A nanobody against a Staphylococcus petrasii HEAT-like repeat protein

The target was the PBS lyase HEAT-like repeat protein of Staphylococcus petrasii, or possibly a single domain of it. Its site was a set of β-strands and neighbouring loops, and the binder was a 126-residue nanobody.

Target sequence: MRNNGSLLQVNDLGTHKVTKSEKILLQSIIGGNHIMQIVSIEETPNHNTMKINLDEKRADNKSNTFTSAKEGQPDFINRLFEIDGVKSIFYVMDFISVDKEENANWNDLLPQIQSAFN

Starting nanobody: QVQLVESGGGLVQAGGSLRLSCAASGNLKHILIYGWYRQTPGSQRELVATIVIFVGSNAGNTNYVDSVKGRFTISGDNAKNTVYLQMSSLKPEDTAVYYCNLKNAGIGGLEEDDYWGQGTQVTVSS

Predicted complex (target, then binder):
Amino acid sequence: MRNNGSLLQVNDLGTHKVTKSEKILLQSIIGGNHIMQIVSIEETPNHNTMKINLDEKRADNKSNTFTSAKEGQPDFINRLFEIDGVKSIFYVMDFISVDKEENANWNDLLPQIQSAFN
Amino acid sequence: QVQLVESGGGLVQAGGSLRLSCAASGNLKHILIYGWYRQTPGSQRELVATIVIFVGSNAGNTNYVDSVKGRFTISGDNAKNTVYLQMSSLKPEDTAVYYCNLKNAGIGGLEEDDYWGQGTQVTVSS
């Protein structure tokens, strides 16, 4: 399993916020297009579900459940499905919830999830 | 399977405040998408505010239409299975019947059920 390292520090069991410096660096690297960023990651009452807050709201008033990568889905959704152990993703407003496989571990998944937004 | 009971409407002078409540009872699943809507005679129901909450949590993501930003606040109380709409700086154009909506969804947002309350009248006099 490749570990690309995390640009974010996970210092709070329930919440981590992306620092200003991390956001500025990511924007300067990408080359002209704004890339959606993680604002914070929160635990939910279901231990197989993490809530990931984003810095943009959907332009529509819809929600979607995704279960695999598929042409025509947002690129960041498809990148998340490259991670072993990601079972499904619910996307609404300015957050996604990620459901993991029962045998997967958040300590392994969260750095990879953060990397999918780089 | 889920019932919604709104309360808190009434008559208030412009500039005043009201707090609406939407108490949910029944089988709440996993993801709760609450909305406050309002309707005047001859118009469609219009979204006012939304909150998305996981069952067992008081915190949620919120969104507001521009005309109420800074004046209205939506919030939840998990112990009572209730969401609130705190309305401040009320204007005559806020006069409407206010409805609570709940989209009651399972894990991953699946198997969503949709419920409406009967509505509560808010009248703002000038």

Numbering runs sequentially along each chain rather than by an antibody scheme. All structures here were modelled, so every effect on binding is a prediction, not a measurement.

In the starting model, Ile31 of CDR1 lay against target Phe90. In CDR2, Val52 met target Val92, Met93 and Phe95, while Phe54 sat among target Thr44, Lys51, Phe95 and Ser97. Framework Asn61 hydrogen-bonded to target Lys51, Asn53 and Asp94, and CDR3 reached target Thr65. Each mutant was built from, and compared with, the best design so far, called the reference.

Mutant 1 combined I33L in CDR1 with V55I and G56V in CDR2. Ile33 had grazed target Phe90, and Val55 and Gly56 had grazed target Pro45. Taken as a set, the replacements appeared to disfavor predicted binding strongly, and the start remained the reference. The nanobody could not be placed reliably, so no contacts explained the loss. Two changes were conservative, but a branched valine may have denied the loop a conformation that glycine allowed.

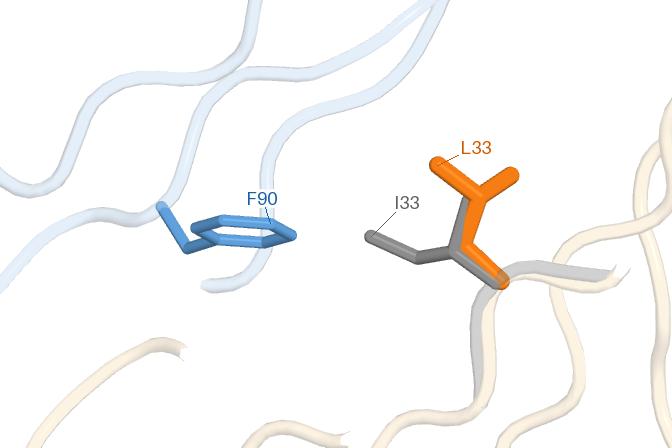
I33L laid onto the reference pose near target Phe90, with the old side chain gray, the new one orange and target residues blue. In every panel, a dashed line is a polar contact in that particular model; the discussion ignores those that don't recur across predictions.

Mutant 2 carried A105Y, I107P and L110I, all in CDR3. Ala105 had made no lasting contact, Ile107 had brushed target Asn46 and Asp99, and Leu110 had rested on target Thr65. Looking at these replacements, the predicted binding verdict was favorable, and all were carried into a new reference. Tyr105 lay against target Phe90 and hydrogen-bonded to target Ser63, while Pro107 and Ile110 made only light contact. Binder Ile33 also settled onto that phenylalanine, and several hydrogen bonds rearranged. Better burial of the target's aromatic ring was a plausible reason, although proline may have helped by stiffening the loop.

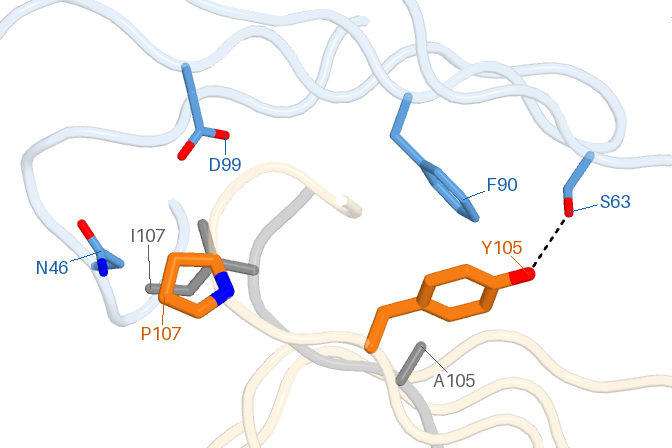
A105Y and I107P with target Asn46, Ser63, Phe90 and Asp99.

Mutant 3 introduced I33M in CDR1 and Y105M and D113E in CDR3. Ile33 and Tyr105 had shared target Phe90, the tyrosine also bonding to target Ser63, while Asp113 had no steady partner. This mutant, set against the reference, was a stronger predicted binder and took its place. Met33 reached target Ser63 and Val92, Met105 stayed on target Phe90, and Glu113 remained unengaged. Binder Pro107 now pressed on target Asp99, and Gly108 traded hydrogen bonds with target Ser88 and Asp99 for a backbone-to-backbone bond with target Phe90. A bond from binder Thr62 to target Lys57 was lost. The flexible methionines may have let CDR3 settle against the strand, but no single replacement could be credited.

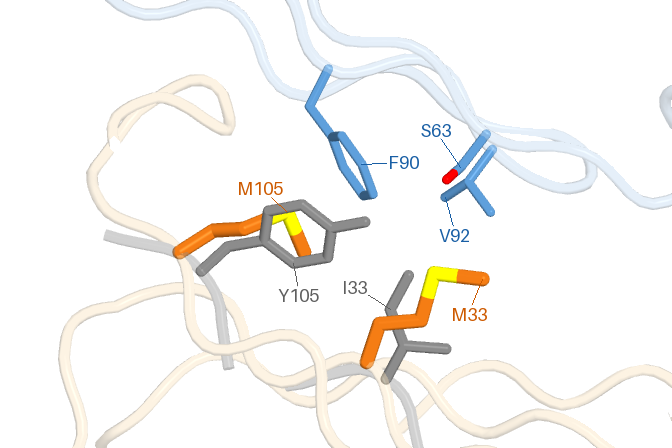
I33M and Y105M with target Ser63, Phe90 and Val92.

Mutant 4 had F54L and V55E in CDR2 and G109R in CDR3. Phe54 had nestled among target Thr44, Lys51, Phe95 and Ser97, Val55 had skimmed target Pro45, and the Gly109 backbone had bonded to target Thr65. Taken together, the replacements appeared to disfavor modelled binding heavily and were dropped. No trustworthy complex emerged. Loss of the aromatic ring was one possible cause, as were the new charges and the loss of a flexible glycine.

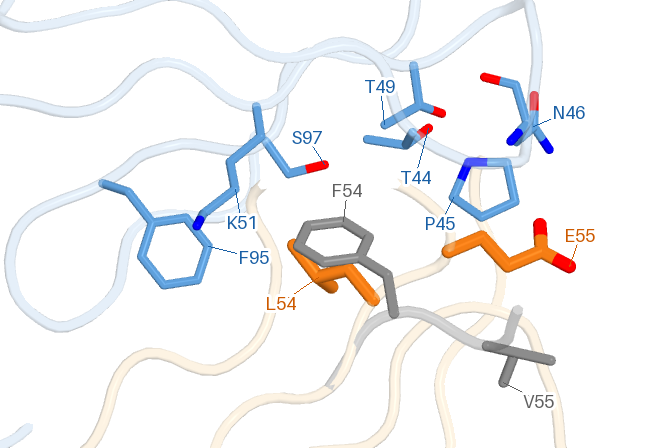
F54L and V55E overlaid on the reference pose, with target Thr44, Pro45, Lys51, Phe95 and Ser97.

Mutant 5 made I31E and M33E in CDR1 and G109F in CDR3. Ile31 had covered target Phe90, Met33 had touched target Ser63 and Val92, and Gly109 had bonded to target Thr65. For this combination, the computed binding verdict was very unfavorable, and the reference stood. The model gave no dependable placement. Carboxylates are costly to strip of water, so they probably suited this largely nonpolar patch poorly, though the bulky phenylalanine could also have disturbed CDR3.

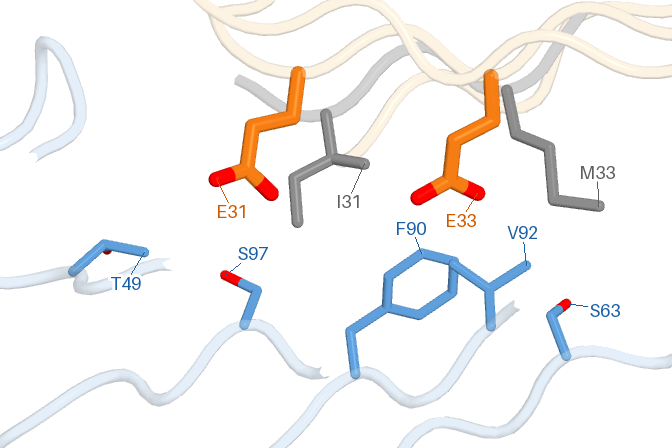
M33E and I31E overlaid on the reference pose, with target Ser63, Phe90 and Val92.

Mutant 6 changed CDR2 with T50W, I51K and F54N. Thr50 had lain against target Met93, which Ile51 only brushed, and Phe54 had filled the space by target Lys51 and Phe95. Against the reference, this was a far weaker predicted binder, and it was set aside. With no credible pose to inspect, I could only infer that tryptophan was too large for its place, asparagine too small and polar, or lysine disruptive to the loop's base.

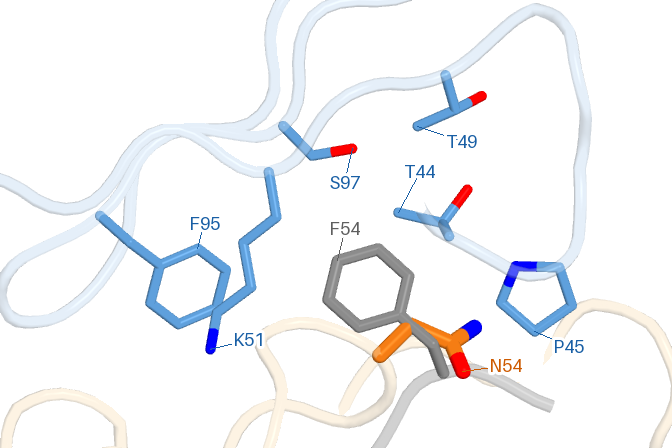
F54N superposed on the reference pose, with target Thr44, Lys51, Phe95 and Ser97.

Mutant 7 joined I51R and F54Y in CDR2 to G109Q in CDR3. Ile51 had been at the fringe of target Met93, Phe54 against target Phe95 and its neighbours, and Gly109 bonded to target Thr65. As a group, these appeared to disfavor predicted binding sharply, and none was kept. The binding mode was uncertain. Tyrosine preserved the ring, so its hydroxyl may have been hard to accommodate, but the other replacements could equally have caused the loss.

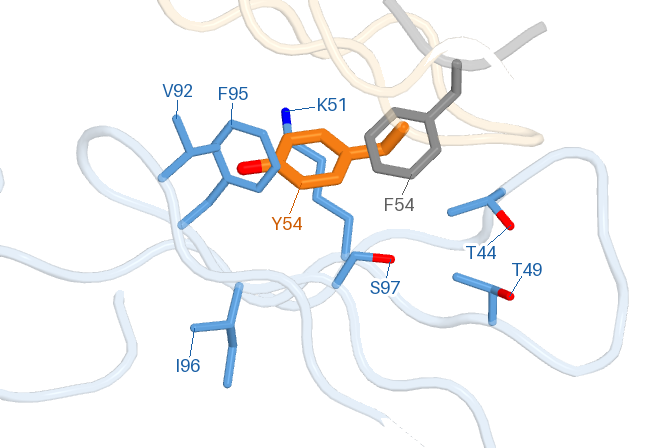
F54Y laid onto the reference pose, with target Thr44, Thr49, Lys51, Phe95 and Ser97.

Mutant 8 spanned the three CDRs with M33R, I53S and M105F. Met33 had contacted target Ser63 and Val92, Met105 had contacted target Phe90, and Ile53 had no regular partner. Looking at the three, the predicted binding verdict was strongly unfavorable, leaving the reference unchanged. No reliable contacts could be read. A charged arginine and a rigid ring may have fitted badly where pliable methionines had been, and serine may have altered the packing within CDR2.

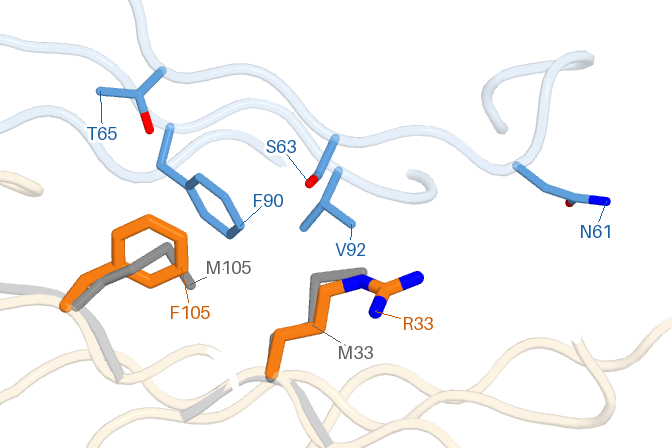
M33R and M105F overlaid on the reference pose, with target Ser63, Thr65, Phe90 and Val92.

Mutant 9 placed I51T, G56L and S57G in CDR2. The old residues had made only glancing contacts, Ile51 with target Met93 and the others with target Pro45. The mutant, set beside the reference, was a much weaker binder in the prediction and was discarded. It found no convincing orientation, and such light contacts hardly explained the result. These positions may have mattered chiefly for shaping the loop that presented binder Val52 and Phe54.

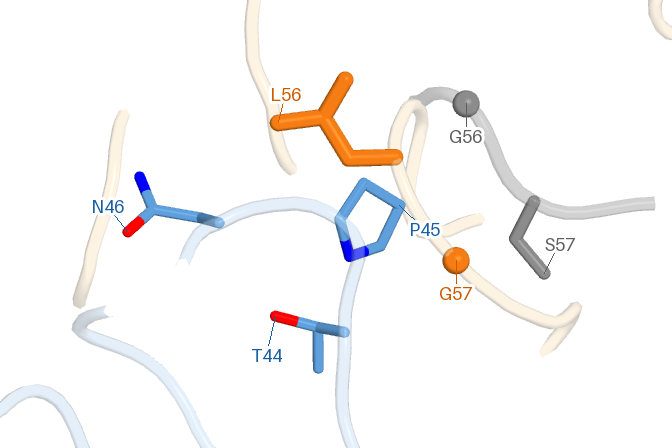
G56L and S57G superposed on the reference pose, with target Thr44, Pro45 and Asn46.

Mutant 10 contained H30T and I31K in CDR1 and F54W in CDR2. His30 had leaned on target Asn46, Ile31 on target Phe90, and Phe54 on the patch around target Phe95. Taken jointly, they appeared to disfavor computed binding severely, and the reference was retained. The complex was too uncertain to interpret. Lysine may have brought charge too close to a nonpolar surface, or tryptophan may have outgrown the space available.

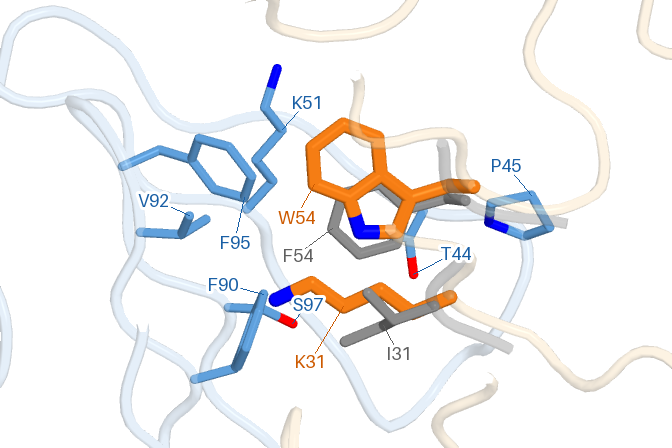
F54W and I31K laid onto the reference pose, with target Thr44, Lys51, Phe90 and Phe95.

Mutant 11 carried I31L, V55E and G109K, one in each CDR. Ile31 had touched target Phe90, Val55 had skimmed target Pro45, and Gly109 had bonded to target Thr65. Here the modelled binding verdict was very unfavorable, and nothing was carried forward. No secure pose was found. Every mutant replacing Gly109 had fared badly, which suggested a need for its small size or backbone freedom, although each had other changes, here including a new charge in CDR2.

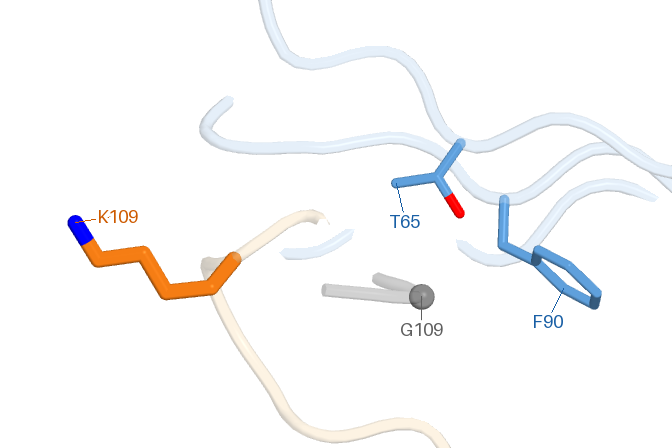
G109K overlaid on the reference pose, with target Thr65 and Phe90.

Mutant 12 altered CDR3 with K103G, M105Y and I110L. Lys103 had no stable contact, Met105 had lain on target Phe90, and Ile110 had brushed target Thr65, Thr67 and Ser88. Compared with the reference, it was a weaker predicted binder and was not kept. Tyr105 still met target Phe90 and Leu110 rested on target Ser88, but Pro107 lost its packing against target Asp99, and Gly108 its backbone bond to target Phe90. Tyrosine had been part of the gain in mutant 2, so it was not inherently unsuitable. More likely, this combination shifted the loop on the strand.

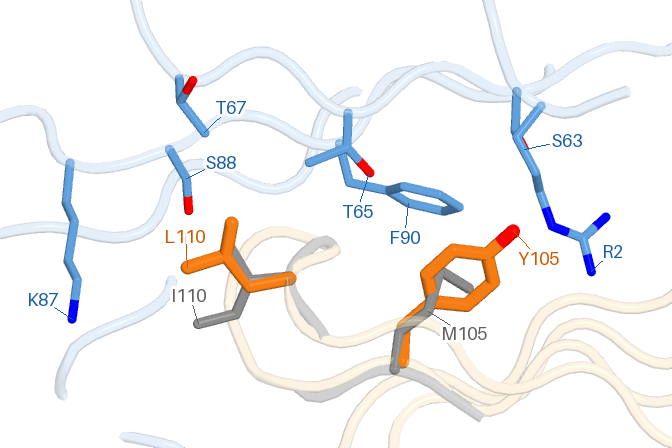
M105Y and I110L with target Thr65, Thr67, Ser88 and Phe90.

Mutant 13 brought H30N, V52M and G108H, again one per CDR. His30 had met target Asn46, Val52 had sat against target Val92, Met93 and Phe95, and Gly108 had paired with the backbone of target Phe90. Taken together, these appeared to disfavor predicted binding greatly, so the reference stayed. The nanobody's position was unresolved. Larger side chains at binder positions 52 and 108 may have held closely fitting surfaces apart.

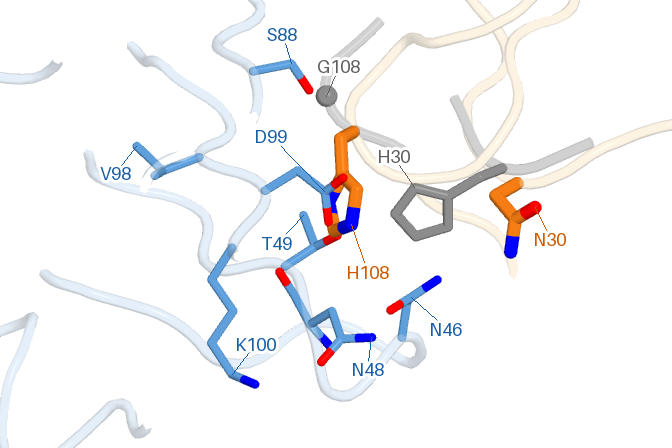
G108H and H30N superposed on the reference pose, with target Asn46, Ser88 and Asp99.

Mutant 14 combined I31M in CDR1, V55I in CDR2 and P107G in CDR3. Ile31 had rested on target Phe90, Val55 lightly on target Pro45, and Pro107 on target Asp99. Looking at this set, the predicted binding verdict was about neutral, and the reference was kept. Met31 touched target Phe90 and Ser97, Ile55 remained peripheral, and binder Met33 also reached target Phe90. The backbones of Gly107 and Gly108 bonded to target Ser88. Preserving nonpolar character probably helped, and the new bonds may have offset the loss of proline's packing and rigidity.

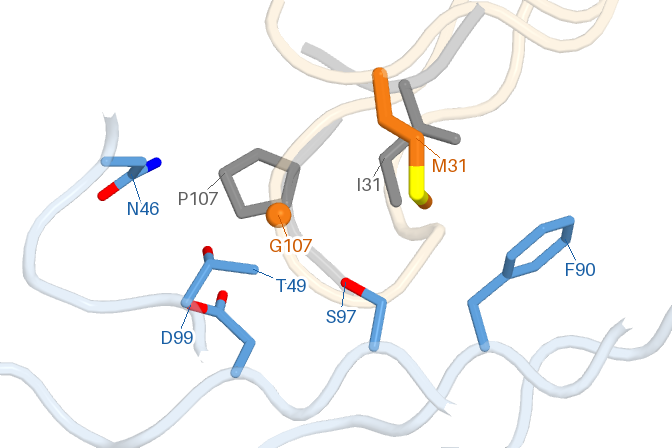
P107G and I31M with target Asn46, Phe90, Ser97 and Asp99.

Mutant 15 had G56Q in CDR2 and P107T and G108A in CDR3. Gly56 had grazed target Pro45, Pro107 had touched target Asp99, and Gly108 had bonded to the backbone of target Phe90. Set against the reference, it was a far weaker predicted binder and was dropped. Gln56 lay on target Pro45, Thr107 met target Asn46 and bonded to target Asp99, and Ala108 contacted target Ser88, Ile89 and Asp99. The backbone pairing, however, was gone. The alanine methyl may have displaced the loop, or losing Gly56 may have strained CDR2.

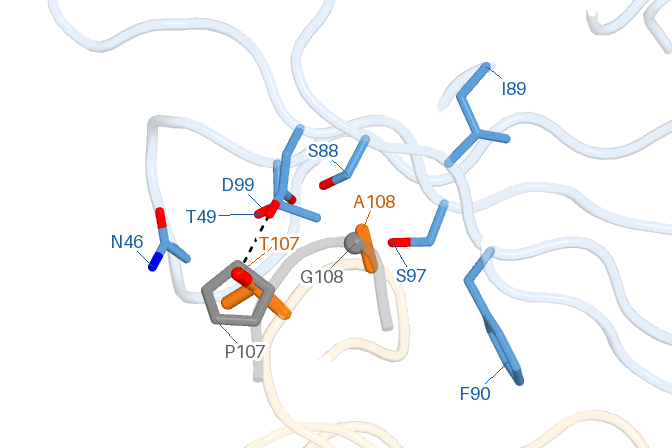
G108A and P107T with target Asn46, Ser88, Ile89, Phe90 and Asp99.

The best design overall was mutant 3, which differed from the start by I33M, A105M, I107P, L110I and D113E. It was predicted to bind far better than the start, with a confidently modelled interface.

Final nanobody: QVQLVESGGGLVQAGGSLRLSCAASGNLKHILMYGWYRQTPGSQRELVATIVIFVGSNAGNTNYVDSVKGRFTISGDNAKNTVYLQMSSLKPEDTAVYYCNLKNMGPGGIEEEDYWGQGTQVTVSS

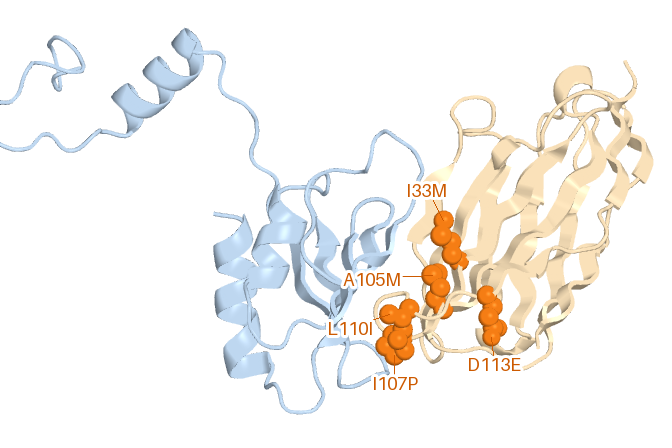
The whole final complex, with the target pale blue, the binder pale orange and side chains that differ from the start as orange spheres.

The predictions favored nonpolar cover for target Phe90, Val92, Met93 and Phe95. On the binder, that meant isoleucine or methionine at 31, flexible methionines at 33 and 105, compact Thr50 and Val52, and phenylalanine at 54. Around this core, binder His30 met target Asn46, and framework Asn61 and Asn63 supplied hydrogen bonds. CDR3 did best with Gly108 bonded to the backbone of target Phe90 and Gly109 to target Thr65, with proline or glycine at 107. Because replacements always came in groups, each preference remained an inference. On that footing, the models argued against charges at binder positions 31 and 33, against replacing Ile51, Phe54, Gly56, Gly108 or Gly109, and against gaining side-chain contacts at the expense of the backbone pairing.